Researcher: How can an antibody grip a surface where acidic side chains, which favor water, lie among aromatic and aliphatic ones, which favor burial? This site on an Idiomarina DUF3630 family protein poses that problem.

The target is: MEDNVITLKSTPPEADHELWVNELCERIGATIREKEWAADQFCWRLSINQRHWLLFYSEICDAVWLQALEEPEATVKALLVEHGYV

The starting Fv is: VH: QVQLVESGGGVVRPGRSLRLSCAASGFTLRDYSMNWVRQAPGKGLEWVAYIMAYPSMQYYRDSVKGRFTISRDDSKNTLYLQMNSLRTEDTAVYYCARWSTVVLADGYRYGVMAVWGLGTTVTVSS VL: DIVMTQSPLSLSVTPGEPASISCRSSQSLLRSYGYNRLDWYLQKPGHSPQLLIYLASNRYSGVPDRFSGSGSGTEYTLKISRVEAEDVGVYYCMQGLKLGLTFGQGTKLEIK

Predicted structure:
């Protein structure tokens, strides 16, 4: 299991995933730096407290997860819990 | 030149185990989500399992969940299906299939199963 | 699970004549950006499946233009404008909307 990966229990509605992602980012203090398609997934590169993260959304798996590219801060997970994402 | 070749099929009794291999060539397996799809004799296609390119999350059809494990070894460029507690209804030809990306004119990307292996036969009988 | 229902299950066609295969899903396959997540496969006798059509209407690379797909929501059609001997096999629709991927029962196409 990859300890730097946080799987969210909620996923975007079909029509509004860009709005949903913006709301998630506002709630966890993330800034979207780039977005791209990675394999069969959407991928957003985020900056959270000057640290790099990746947000992935797989339409076919109906799954959203965050990956810390550096040591994850407890603050991000605490905000995810507070807003019901995990 | 992209190719998938399955192996490891055979005849086994119910309750036994088999491990199927799917050797990939012409591409780097790590970069692609992969599937196992099976076809019972004289029947249609049935999806079995999926492994995500990154992170390596696994998904299974309900009837094999807890018995089958999809995995891969990127150093060997090989996908696996570990099949435990085999049942007669698991008798089938097993294919591995790669998700390939198609890009539409508007830039939209979609995953399709465009690369399939040759299949390996598993027979579970008393 | 999303149930995929094909009709007919068997089709016998004179060479040069058209063929039409229907596929119905138990729920809409329409997704964001207006794309229907319905793919068509052909399995020729003794071969692995091959992709023909993706997103309801797009021909995959190398697929002859006599194959066309249409439909939206819960109803989809694959058409072959003039059937050739090499088109013999079993045609499957598949929903690509979400895992538990599901296929239709298959439609066997034969030449009269």
């Amino acid at each position: 299991m990859e300890d730097n990966v946080i799987t969210l229990k909620s996923t975007p509605p079909e029509a509004d995933h860009e709005l949903w992602v913006n709301e998630l980012c506002e709630r966890i203090g993330a800034t979207i730096r780039e977005k791209e398609w990675a394999a069969d997934q959407f991928c957003w590169r985020l900056s959270i407290n000057q640290r790099h993260w990746l947000l992935f959304y797989s339409e076919i798996c109906d799954a959203v997860w965050l990956q810390a590219l550096e040591e994850p801060e407890a603050t991000v997970k605490a905000l995810l819990v507070e807003h019901g994402y995990v | 030149q992209v190719q998938l070749v399955e192996s490891g099929g055979g005849v086994v009794r119910p309750g036994r185990s088999l491990r199927l291999s799917c050797a990939a060539s012409g591409f780097t397996l790590r970069d692609y989500s992969m599937n196992w799809v099976r076809q019972a004799p004289g029947k249609g296609l049935e999806w079995v399992a999926y492994i995500m390119a990154y992170p390596s999350m696994q998904y299974y059809r309900d009837s094999v969940k807890g018995r089958f494990t999809i995995s891969r070894d990127d150093s060997k460029n090989t996908l696996y299906l570990q099949m435990n507690s085999l049942r007669t209804e698991d008798t089938a030809v097993y294919y591995c299939a790669r998700w390939s990306t198609v890009v539409l004119a508007d830039g939209y990307r979609y995953g399709v199963m465009a690369v399939w292996g040759l299949g390996t036969t598993v027979t579970v009988s008393s | 699970d999303i149930v995929m229902t094909q009709s007919p299950l068997s089709l016998s066609v004179t060479p040069g004549e058209p063929a039409s295969i229907s596929c119905r899903s138990s729920q809409s396959l329409l997704r964001s950006y207006g794309y229907n997540r319905l793919d068509w496969y052909l399995q020729k006798p003794g071969h692995s499946p091959q992709l023909l059509i993706y997103l309801a209407s797009n021909r995959y690379s190398g697929v002859p233009d006599r194959f066309s797909g249409s439909g939206s929501g819960t109803e989809y059609t694959l058409k072959i404008s003039r059937v050739e001997a090499e088109d013999v096999g079993v045609y499957y629709c598949m929903q690509g909307l979400k895992l538990g991927l599901t296929f239709g029962q298959g439609t066997k196409l034969e030449i009269k």

Modeller: All structures and binding outcomes here are computed, not measured. Numbering runs sequentially along each chain. Binder residues carry VH or VL, and the others belong to the target.

Researcher: The first round combines VH Y54S/R109F with VL L99W/L101V. VH Tyr54 contacts Gln41, Phe56 and Gln67, and VH Arg109 lies against Trp37. Both VL leucines touch Ile60, with VL Leu99 also reaching Cys61. Is the variant predicted to bind more tightly than its parent, the best design so far?

Modeller: No, less tightly. It has no reliable pose, so contacts cannot tell us which edit hurts.

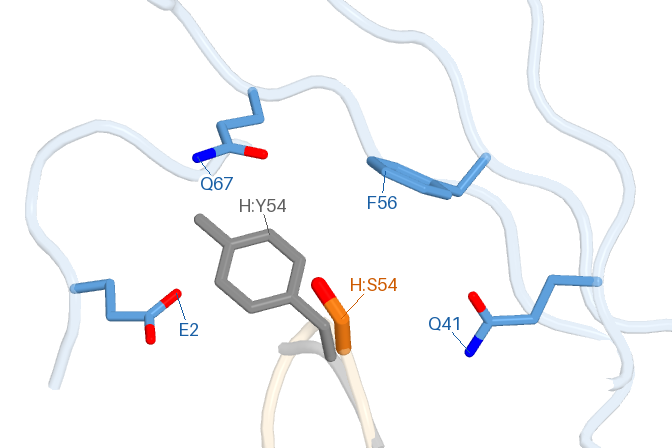
VH Y54S laid onto the parent's pose near Gln41, Phe56 and Gln67, with the old side chain gray, the new orange and target residues blue. These views use one predicted model apiece and draw its polar contacts as dashes; the text follows the consensus of the predictions, so the two can differ.

Researcher: VH Trp99 touches Ile60, VH Arg109 touches Trp37, VL Tyr33 touches His17, and VL Leu97 grazes Glu59 and Ile60. True or false: VH W99L/R109K with VL Y33D/L97Y would boost predicted affinity.

Modeller: False; it stays about level, and the parent stands. VH Leu99 meets Asp40, VH Lys109 keeps Trp37, and VL Tyr97 hydrogen-bonds to Glu14. VL Asp33, however, brings negative charge near Glu59, so gains and losses may cancel.

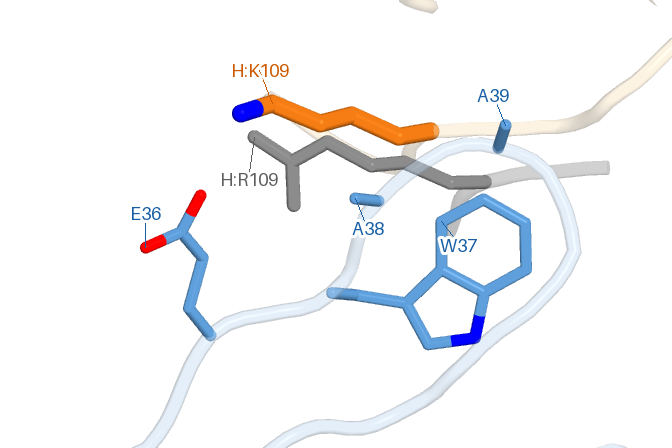
VH R109K beside Trp37, Ala38 and Ala39.

Researcher: VH Gly111, in CDR-H3, has no lasting target contact. Does G111A bring about stronger binding?

Modeller: Yes, stronger binding is predicted, and this becomes the parent. The added methyl rests against Asp40, probably filling a small gap, and may also steady the loop.

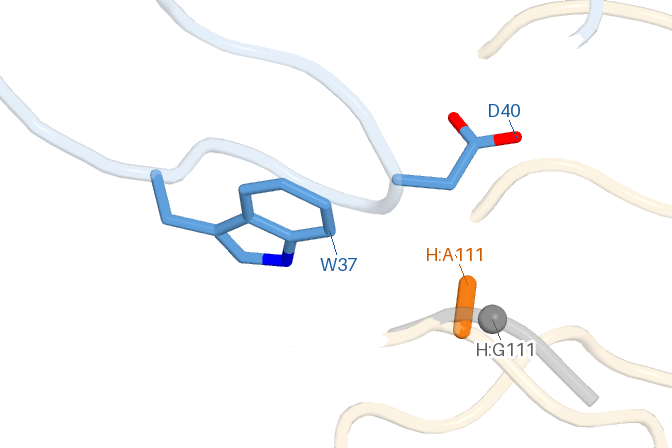
VH G111A near Trp37 and Asp40.

Researcher: VH Met52 touches Gln41, Cys61 and Trp65, VH Tyr54 contacts Gln41 and Phe56, and VH Trp99 meets Ile60. Does VH M52P/Y54G/W99F give better affinity than the parent has?

Modeller: No, poorer predicted affinity. VH Pro52 and VH Phe99 only skim the target, and VH Gly54 loses steady contact. Reduced packing is the likely cause, though no edit is isolated.

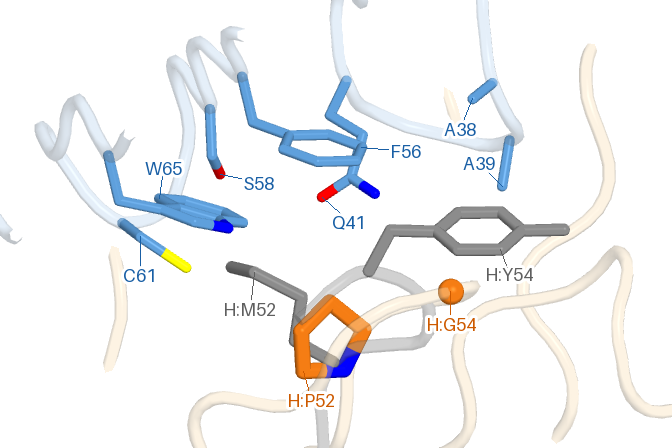
VH M52P/Y54G near Gln41, Phe56, Cys61 and Trp65.

Researcher: VH Tyr110 grazes Trp37, VL Arg31 lies against Glu14 and Glu59, VL Gly96 brushes Ile60, and VL Leu101 now lacks steady contact. Could VH Y110I with VL R31K/G96E/L101Y cost some grip?

Modeller: Yes, the modelled grip loosens greatly. No dependable pose emerges, leaving the cause unresolved.

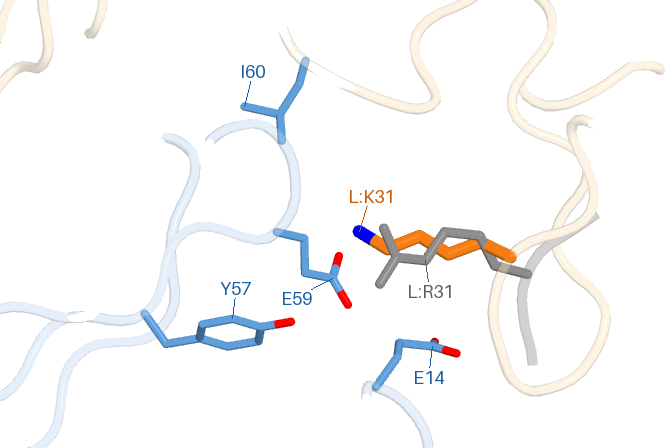
VL R31K laid onto the parent's pose near Glu14, Tyr57 and Glu59.

Researcher: VH Tyr59 rests on Cys61, while VL Tyr33 and VL Leu101 make no steady contact in this parent. Tell me if VH Y59R with VL Y33H/L101P compromises binding.

Modeller: Yes, predicted binding is severely compromised, and the pose is uncertain. Lost aromatic packing or a proline-distorted CDR-L3 could contribute, but both are conjecture.

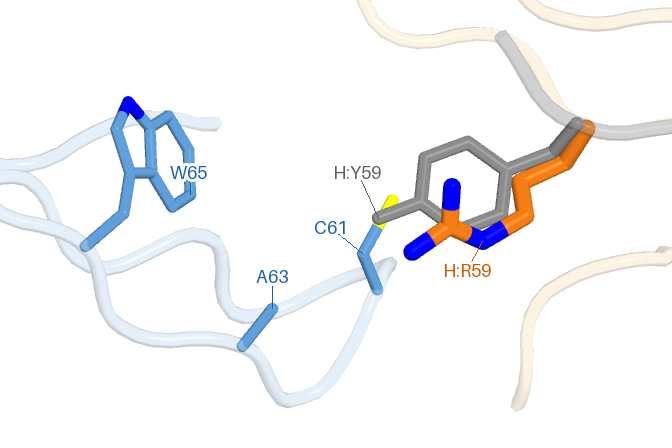
VH Y59R near Cys61, Ala63 and Trp65.

Researcher: VH Pro55, in CDR-H2, sits against Phe56 and Trp65. Does the P55V variant bind more tightly than the parent?

Modeller: No, about as tightly in the prediction, so it is not kept. Valine retains Trp65 but not Phe56. VH Trp99 gains contact with Asp40 while VH Tyr54 loses its backbone bond to Gln41, plausibly an even trade.

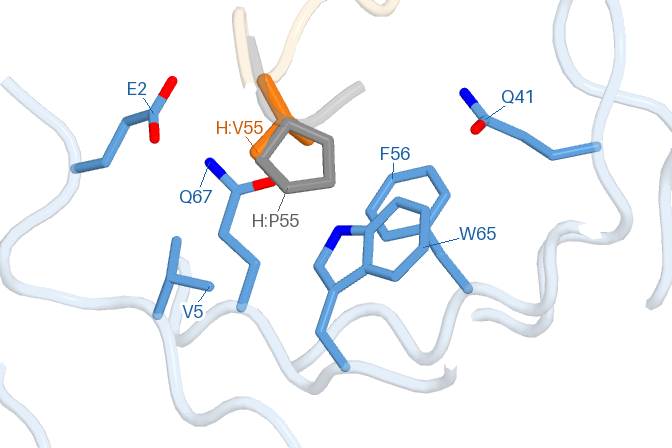
VH P55V near Val5, Phe56 and Trp65.

Researcher: VL Arg31, in CDR-L1, lies against Glu14 and Glu59. True or false: R31Y would boost affinity.

Modeller: False; computed affinity goes down. Tyrosine touches both glutamates and even hydrogen-bonds to Tyr57, but arginine's positively charged guanidinium probably suits this acidic patch better.

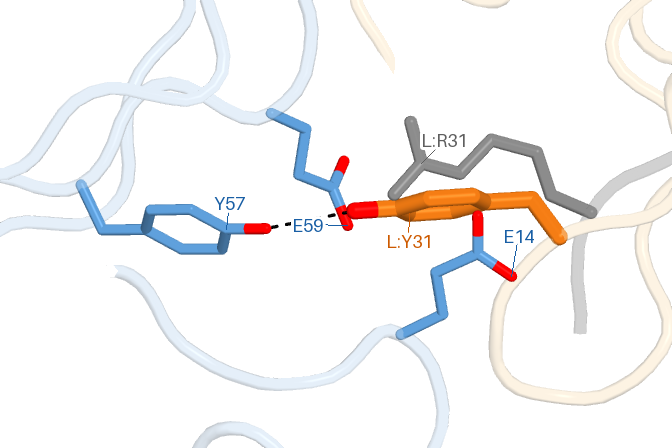
VL R31Y beside Glu14, Tyr57 and Glu59.

Researcher: VH Met52 contacts Gln41, Cys61 and Trp65, VH Pro55 contacts Phe56 and Trp65, and VL Leu97 skims Glu59 and Ile60. Does VH M52A/P55V with VL L97Y bring about stronger binding?

Modeller: Yes, predicted binding strengthens, and all three carry forward. VH Ala52 keeps Trp65, VH Val55 spans Phe56, Trp65 and Gln67, and VL Tyr97 makes only glancing contact. Since VH P55V alone is neutral, its smaller neighbor may let valine settle better, though the VL edit could also contribute.

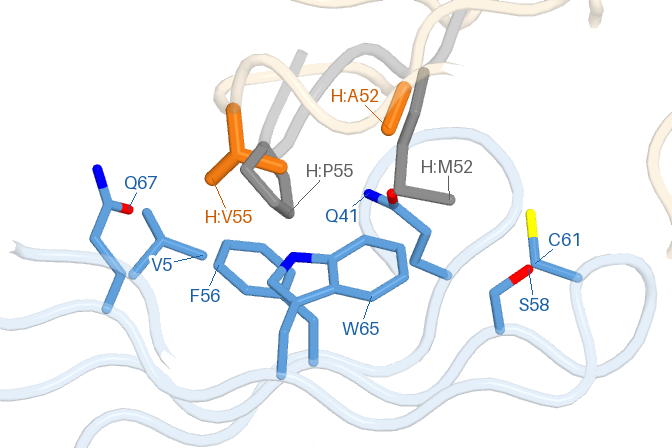
VH M52A/P55V near Phe56, Trp65 and Gln67.

Researcher: VH Tyr32 grazes Ala39, VH Thr101 hydrogen-bonds to Trp37 and the Ala39 backbone, VH Arg109 touches Trp37, and VL Ser32 touches Glu14. Does VH Y32W/T101D/R109V with VL S32G give better affinity?

Modeller: No, poorer affinity is expected. VH Trp32 meets Ala39 and VH Val109 keeps Trp37, but VL Gly32 scarcely reaches Glu14. VH Asp101 still bonds to Trp37 yet loses the backbone bond and adds negative charge at an acidic site, which may explain part of the decline.

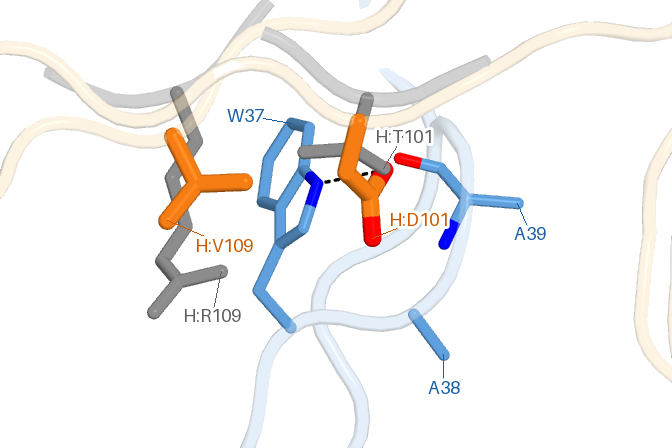
VH T101D/R109V near Trp37, Ala38 and Ala39.

Researcher: VH Tyr54 now rests on Ala38 and Phe56. Could Y54F cost some grip?

Modeller: No, the modelled grip stays about as before, and the parent remains. Phenylalanine keeps both contacts, suggesting that the hydroxyl is dispensable.

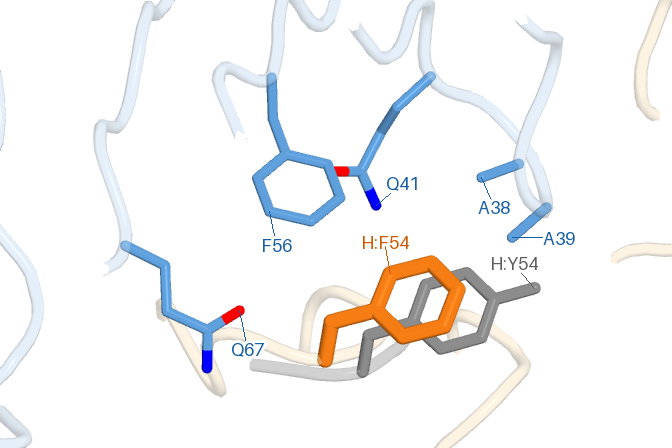
VH Y54F near Ala38, Gln41 and Phe56.

Researcher: VH Arg109 touches Trp37, which VH Tyr110 only brushes. VL Arg31 now forms a salt bridge with Glu14 and bonds to the Glu59 backbone, while VL Ser32 touches Glu14. Tell me if VH R109K/Y110F with VL R31N/S32T compromises binding.

Modeller: Yes, predicted binding suffers. The three conservative replacements keep their contacts, but VL Asn31 holds nothing steadily, making the lost arginine the likeliest cause.

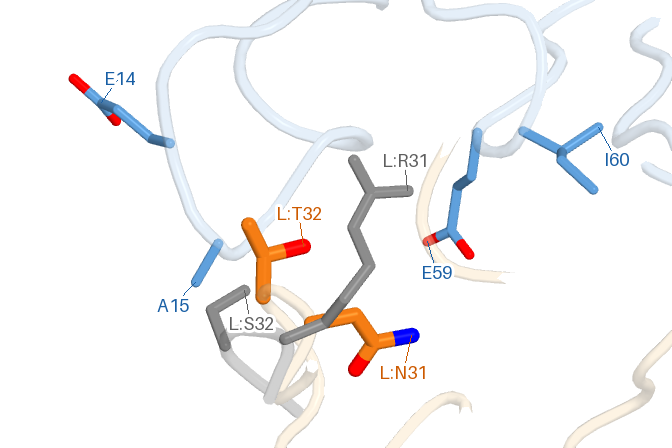
VL R31N/S32T near Glu14, Ala15 and Glu59.

Researcher: VH Ser33 hydrogen-bonds to Asp40, VH Ala111 sits against it, and VL Lys98 grazes Ile60. Does VH S33H/A111S with VL K98M bind more tightly than the parent?

Modeller: No, less tightly by prediction. Both new VH residues bond to Asp40, and VL Met98 stays peripheral. Yet VH Tyr50 loses its bond to Asp40, VH Thr101 its bond to Ala39, and VH Tyr54 its contact with Phe56. The larger side chains may displace established partners.

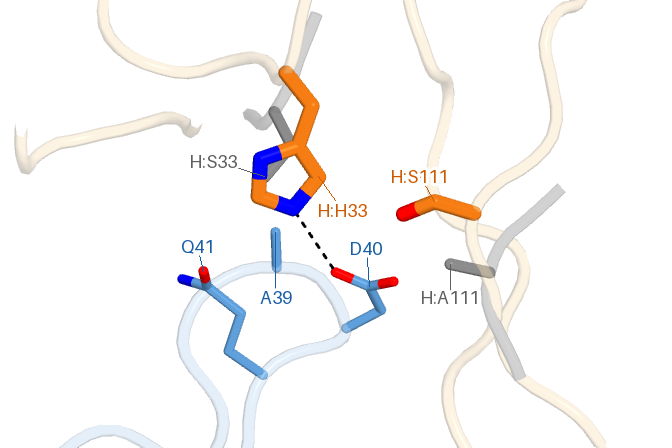
VH S33H/A111S around Ala39, Asp40 and Gln41.

Researcher: VH Tyr54 touches Ala38 and Phe56, VH Trp99 touches Ile60, VH Arg109 touches Trp37, and VL Gly100 has no stable contact. True or false: VH Y54F/W99L/R109Y with VL G100P would boost affinity.

Modeller: True, predicted affinity goes up, and this becomes the parent. VH Phe54 adds Ala39, VH Leu99 meets Asp40, and VH Tyr109 lies against Trp37. VL Pro100 makes no steady contact but may stiffen its loop. Aromatic pairing with Trp37 could also help, though the credit belongs to the set.

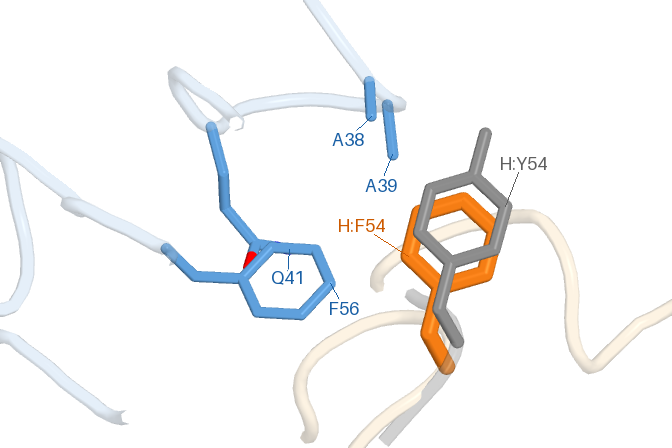
VH Y54F near Ala38, Ala39 and Phe56.

Researcher: VL Tyr60, in CDR-L2, has no persistent target contact. Does Y60F bring about stronger binding?

Modeller: No; computed binding roughly matches the parent's, so the edit is dropped. Phenylalanine also stays clear of the target, which probably explains the tie.

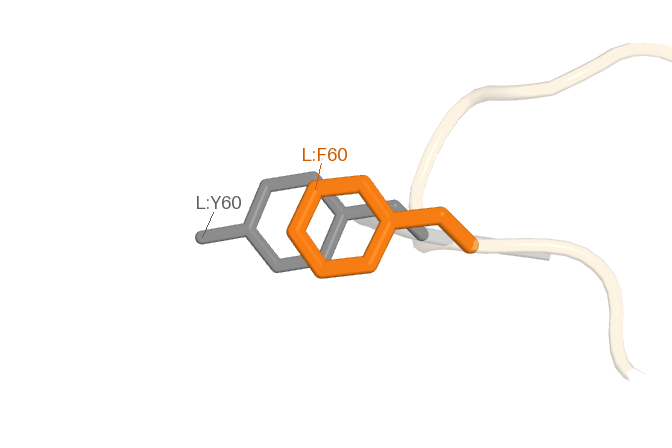
VL Y60F, with no target residue close enough to draw.

Researcher: Which design is best overall?

Modeller: The one carrying VH M52A/Y54F/P55V/W99L/R109Y/G111A and VL L97Y/G100P. It is predicted to bind far better than the start, with a confidently modelled interface.

Its sequence is: VH: QVQLVESGGGVVRPGRSLRLSCAASGFTLRDYSMNWVRQAPGKGLEWVAYIAAFVSMQYYRDSVKGRFTISRDDSKNTLYLQMNSLRTEDTAVYYCARLSTVVLADGYYYAVMAVWGLGTTVTVSS VL: DIVMTQSPLSLSVTPGEPASISCRSSQSLLRSYGYNRLDWYLQKPGHSPQLLIYLASNRYSGVPDRFSGSGSGTEYTLKISRVEAEDVGVYYCMQGYKLPLTFGQGTKLEIK

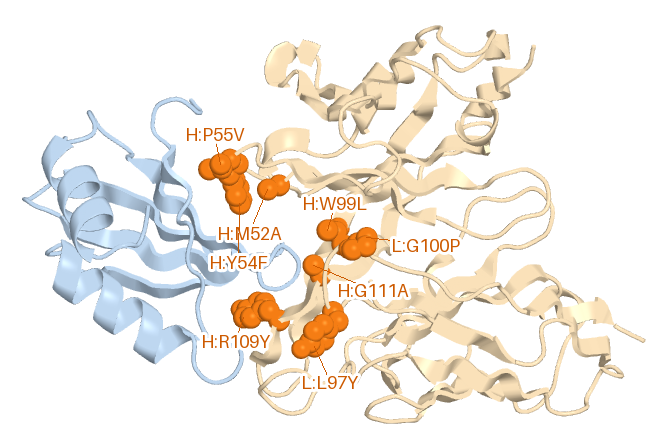
The final complex, with the target pale blue, the binder pale orange and side chains that differ from the start as orange spheres.

Researcher: What does this target want from a binder?

Modeller: The predictions favor nonpolar cover over Phe56 and Trp65: a ring at VH 54, with VH Ala52 and VH Val55 together, alongside VH Met57. Asp40 takes hydrogen bonds from VH Ser33 and VH Tyr50, with VH Leu99 and the small VH Ala111 packed beside it. Trp37 pairs with the hydroxyl of VH Thr101 and the ring of VH Tyr109, while VL Leu99 and VH Tyr59 cover the Ile60–Cys61 loop. Around Glu14 and Glu59, the favored partners are the positive VL Arg31 and VL Arg37, plus a hydrogen bond from VL Tyr97.

The predictions disfavor replacing VL Arg31. Less certainly, because those edits come in groups, they argue against removing the ring at VH 54, putting an acid at VH 101, or crowding Asp40 at the expense of its existing hydrogen bonds.